Mutating a minibinder against a molybdenum cofactor carrier

The starting design is a 63-residue helical minibinder that rests its first and third helices against a molybdenum cofactor carrier from Gammaproteobacteria. Every structure here is computed, and every verdict on binding comes from a prediction of the interface, with nothing measured.

Target: MFKMKRLPIPENSPLTIITGGQTGADRAGLDAAYRLRIPTSGYVPRGCKTENGPDFTLRRYNVVEHDSDKYQPRTVANIQHADVTVILSPKRNSKGTALTLDTCIEFNKPHIILSALDKKDENDALTFFHFFPHRIINIAGNRESVCPGLHVAAGKFLMNTLSMHLKEKGWLKPDITRRAPGHFSFTGD

Starting design: MKIKDKHNYKHRQRMAEHILELAEEKGGEEAKEEFKKIFEIAYENLTYDQLLKLFIKLLRKLK

On the binder's first helix, Y9 touches target I105, H11 reaches the target loop around N108, and M15 and H18 lean on target F131. On its third helix, Y48 and K53 hydrogen-bond to the backbone of a target strand, L52 and I56 supply hydrophobic packing, and D49 and R60 pair with target R92 and D124. Each design below mutates the template, meaning the best design so far, and is compared with it. All mutations are in the binder.

1. Do N8S and N45E together strengthen or weaken the complex? They are predicted to weaken it. N8, on the first helix, only grazes target N108, and N45, on the second, has no lasting contact. The mutant cannot be placed with confidence, and such sparse contacts neither explain the loss nor single out either mutation.

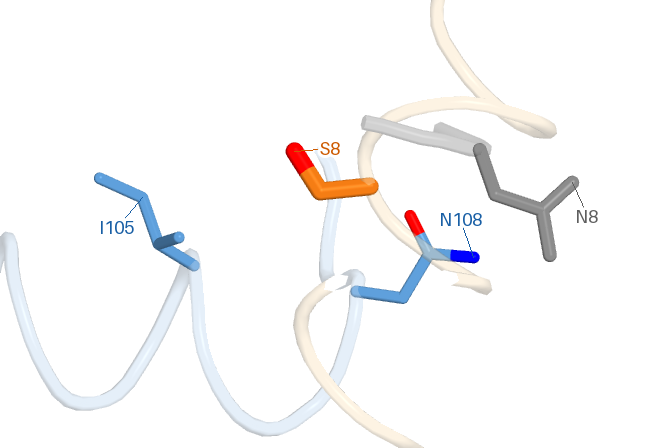
N8S laid onto the template's pose near target I105 and N108, with the old side chain gray, the new one orange and target residues blue. In every panel, a dashed line is a polar contact in that particular model; the text counts only contacts that most of the models share.

2. How would H11Q change the binder's engagement with the target? It weakens predicted engagement greatly, leaving no reliable pose. H11 hydrogen-bonds to target N108 and packs against P110 and F132. Glutamine can also hydrogen-bond, but in this template it may not make up for the flat, rigid ring.

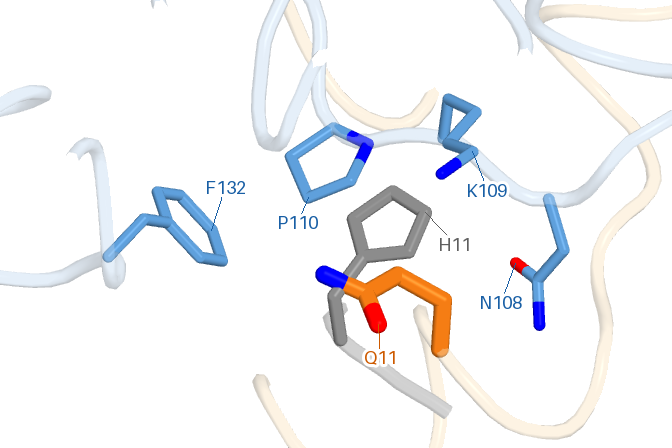
H11Q laid onto the template's pose, with target N108, K109, P110 and F132.

3. What's the likely effect of Y9M with I56V? A large loss in predicted binding, with no dependable pose. Y9 rests on target I105, and I56 lies against D124 and T127 on a target helix. Methionine gives up the ring and valine is a carbon shorter, so either could thin the packing, but their effects cannot be separated.

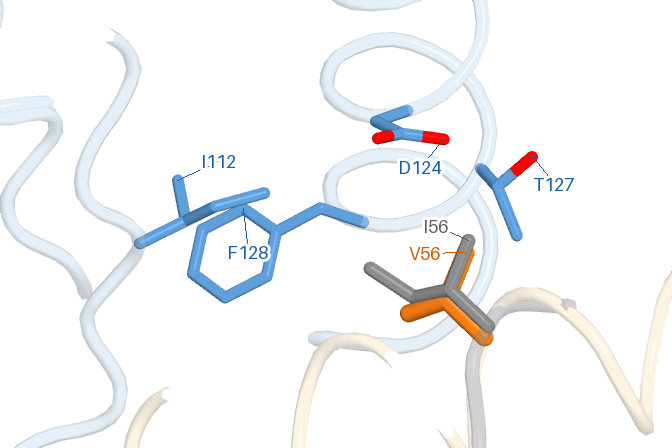
I56V laid onto the template's pose, with target I112, D124, T127 and F128.

4. Is Y48I a neutral change as far as binding goes? No, it is predicted to be highly detrimental, and the binder's placement becomes uncertain. Y48 packs against target H111 and hydrogen-bonds to its backbone. Isoleucine has neither a ring nor a hydroxyl, which probably removes an anchor on the strand.

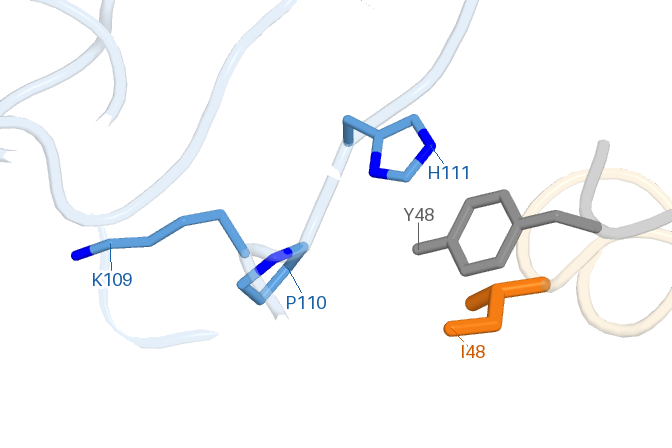
Y48I laid onto the template's pose, with target K109, P110 and H111.

5. If I introduce D49E, does binding go down? No, predicted binding holds about steady, and the template stays. Like the aspartate, the longer glutamate forms a salt bridge with target R92 and touches I113. The pose shifts, however. Binder L52 gains target F132, while binder K53 loses I112 and its bond to the I113 backbone, and binder R60 loses its bond to T127. Either acid seems to serve here.

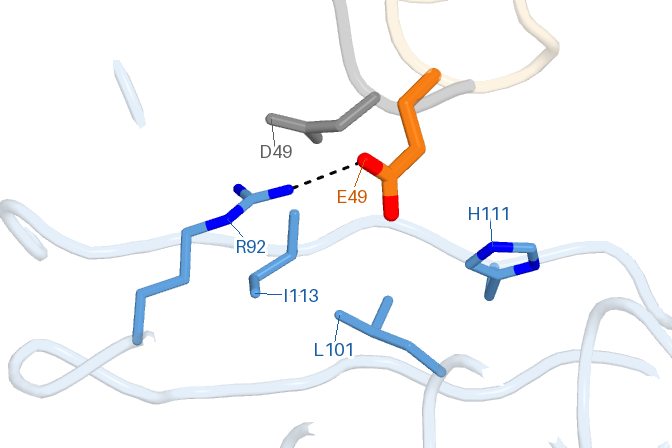
D49E, with target R92, L101, H111 and I113.

6. Say what M15W does to the interaction with the target. It loosens the modelled interaction severely, and no trustworthy pose emerges. M15 packs against target F131 and F132. A flexible methionine can mould itself to those rings, whereas tryptophan is probably too bulky and stiff for the space.

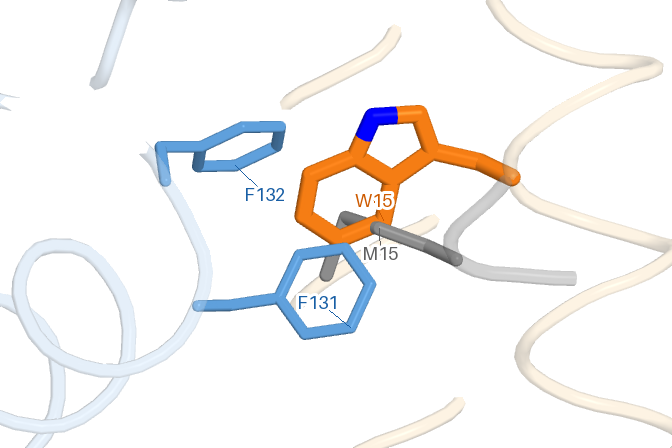
M15W laid onto the template's pose, with target F131 and F132.

7. Does H11R strengthen or weaken the complex? It is predicted to weaken it greatly, and the pose is again unresolved. A long, charged arginine may fit poorly where histidine bonds to target N108 and nestles against P110 and F132, particularly with the target's positive K109 nearby.

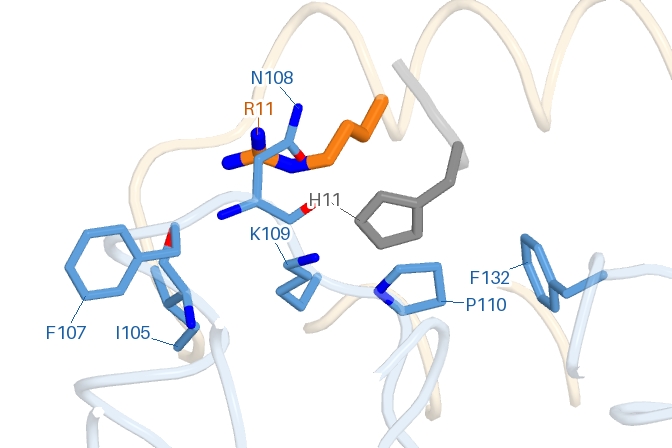
H11R laid onto the template's pose, with target I105, F107, N108, K109, P110 and F132.

8. How would K53R change engagement? It strengthens predicted engagement, and this design becomes the template. K53 bonds to the target's I113 backbone and packs on I112, but sits near the like charge of R92. Arginine keeps the backbone bond and trades the other contacts for salt bridges with target D121 and D124, packing on the latter. Its broad, charged tip plausibly gains enough from these acids to offset being near target K120.

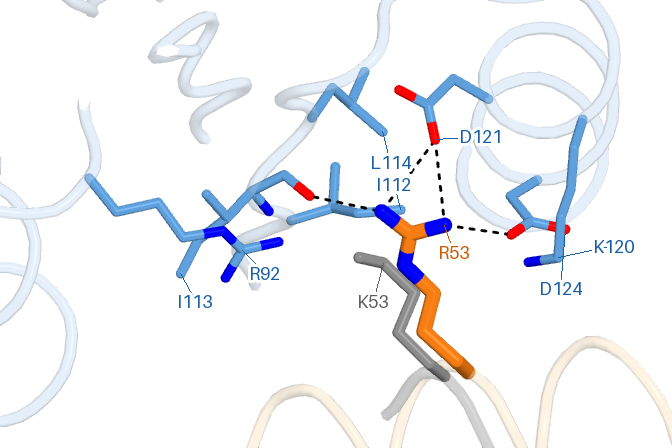
K53R, with target R92, I112, I113, L114, K120, D121 and D124.

9. What's the likely effect of H18Y? No real change in predicted binding, so H18 stays. Both rings pack on target F131, and the larger one finds no new partner. Elsewhere, binder D49 gains contact with target I113, while binder L59 loses T127.

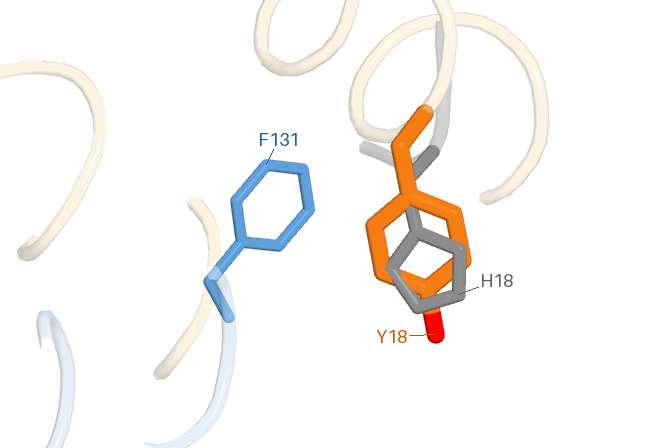
H18Y beside target F131.

10. Is H11T neutral for binding? No, it is predicted to be detrimental. Threonine still hydrogen-bonds to target N108 and adds a bond to the I105 backbone, but loses histidine's packing on P110 and F132. The pose shifts: binder M15 and H18 leave target F131, H18 moves to F132, binder K26 meets F131, and binder L59 leaves T127. Hydrogen bonds alone appear insufficient at this position.

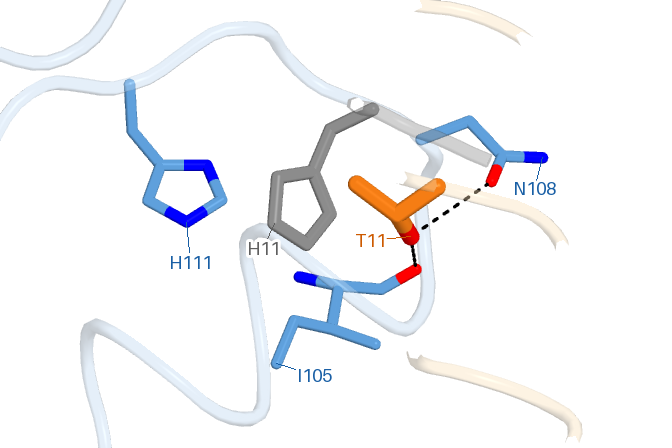
H11T, with the old binder laid onto the new pose, near target I105, N108 and H111.

11. If I introduce Y9K, does binding go down? No, predicted binding goes up, and the mutation joins K53R in the template. Tyrosine's contact with target I105 disappears, and lysine finds no stable partner. Binder N8 and H11 now pack against target N108, and H11 bonds to its backbone. Meanwhile binder D49 loses its bridge to R92, and binder R53 loses its bridge to D121 and its packing on D124. The gain may be indirect, with the first helix settling better against the loop.

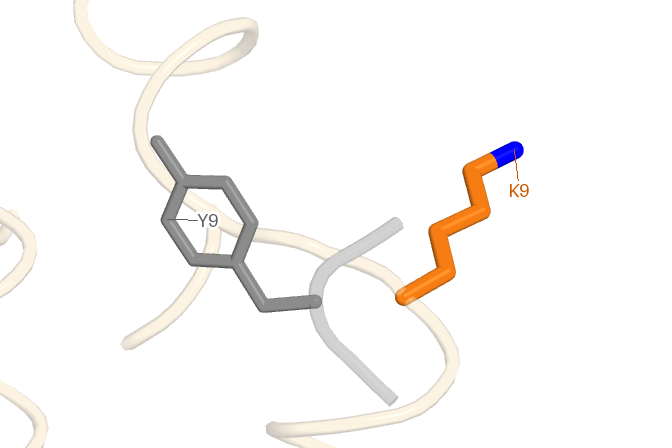
Y9K, with the old binder laid onto the new pose and no target residue close enough to draw.

12. Say what H11Q and L59Y together do to the interaction. They are predicted to tighten it, and both enter the template. Q11 keeps histidine's bond to the target's N108 backbone and its packing on P110 and F132, though not its packing on N108 and K109. On the third helix, Y59 retains leucine's contacts with target T127 and F131 and drops H130. Its ring may suit F131, but the contacts show no clear source of the gain, and neither mutation can claim it alone. H11Q by itself fares very badly in design 2, so its effect seems to depend on the surrounding sequence.

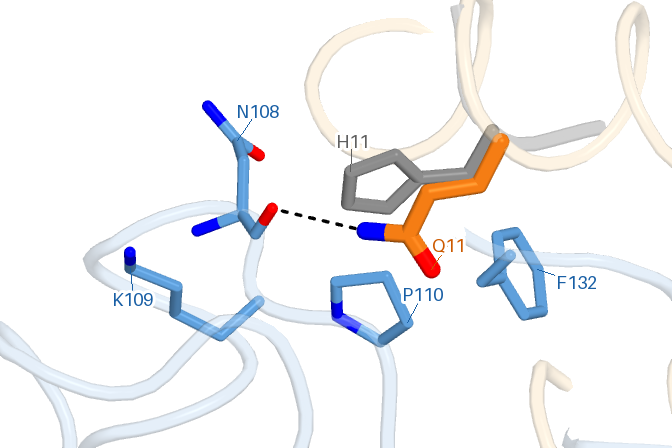
H11Q, with target N108, K109, P110 and F132.

13. Do L52A and R53H together strengthen or weaken the complex? They are predicted to weaken it greatly. Alanine loses L52's packing on target I112 and F128. Histidine still touches I112, but lacks arginine's bond to the I113 backbone and its salt bridge with D124. Binder Q11, R14 and F55 also lose contacts, although binder D49 regains target R92. Either mutation could be responsible, since one strips hydrophobic packing and the other polar anchoring.

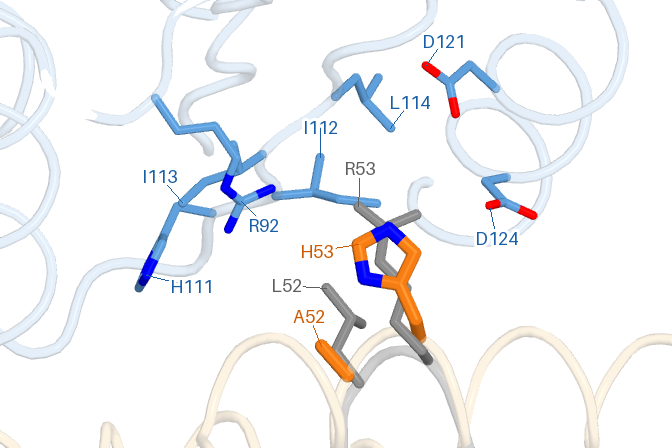
R53H and L52A, with target R92, H111, I112, I113, L114, D121 and D124.

14. How would Q11K change engagement? It weakens predicted engagement, so Q11 stays. Lysine keeps the packing on target P110 and F132 and also touches N108, while binder L52 gains F131. However, the hydrogen bond to the N108 backbone is gone. That loss, perhaps with a positive charge near target K109, may account for the decline.

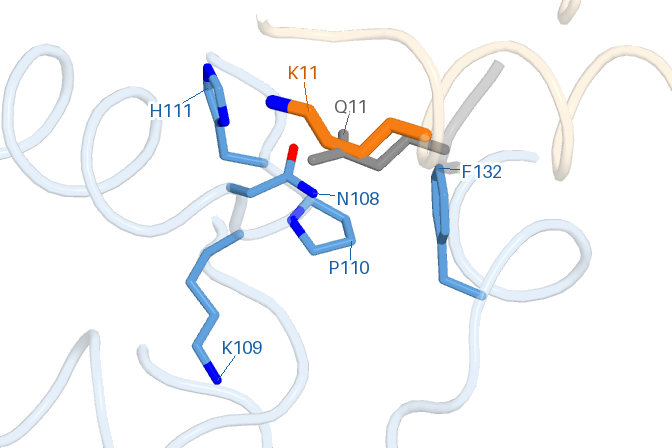
Q11K, with target N108, K109, P110, H111 and F132.

15. What's the likely effect of Q13E? No real change in predicted binding, and the template is kept. Neither side chain at this first-helix position makes lasting contact with the target, so the added charge apparently has little to act on.

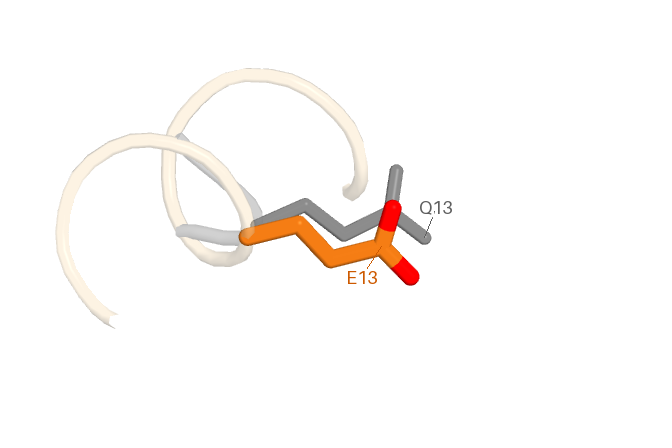
Q13E, with no target residue close enough to draw.

The best overall is design 12, carrying Y9K, H11Q, K53R and L59Y. Its interface is modelled with confidence, and it is predicted to bind far better than the starting design.

Final design: MKIKDKHNKKQRQRMAEHILELAEEKGGEEAKEEFKKIFEIAYENLTYDQLLRLFIKLYRKLK

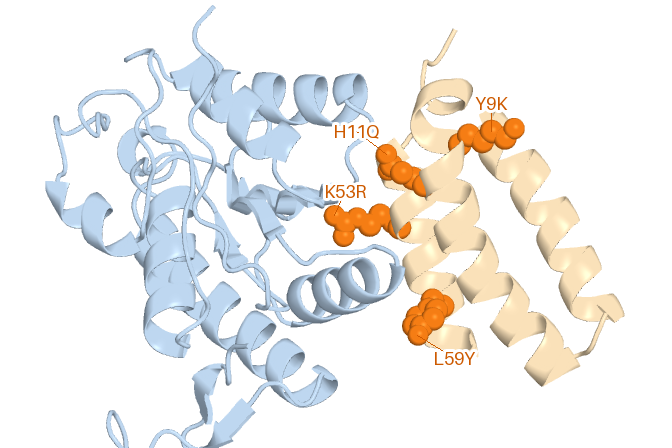
The whole final complex, with the target pale blue, the binder pale orange and side chains that differ from the start as orange spheres.

For this target, the predictions favor a binder that covers the hydrophobic surface of I112, F128, F131 and F132 and bonds to the backbone around it. On the binder's third helix, that means tyrosine at 48 for target H111, and arginine at 53 for the I113 backbone and D124, which binder R60 also pairs with. Binder L52, F55, I56 and Y59 supply packing. Designs that shrink 52 or 56 fare badly, though each carries another mutation too.

On the binder's first helix, the predictions favor flexible methionine at 15 and accept either tested ring at 18, with R14 also meeting target F131. Position 11 does best with a side chain that both bonds to target N108 and packs on P110 and F132: histidine, or glutamine in the company of K9, R53 and Y59. Lysine is preferred to tyrosine at 9, and 13 and 49 tolerate glutamate. The changes to avoid are tryptophan at 15, isoleucine at 48, and threonine, lysine or arginine at 11.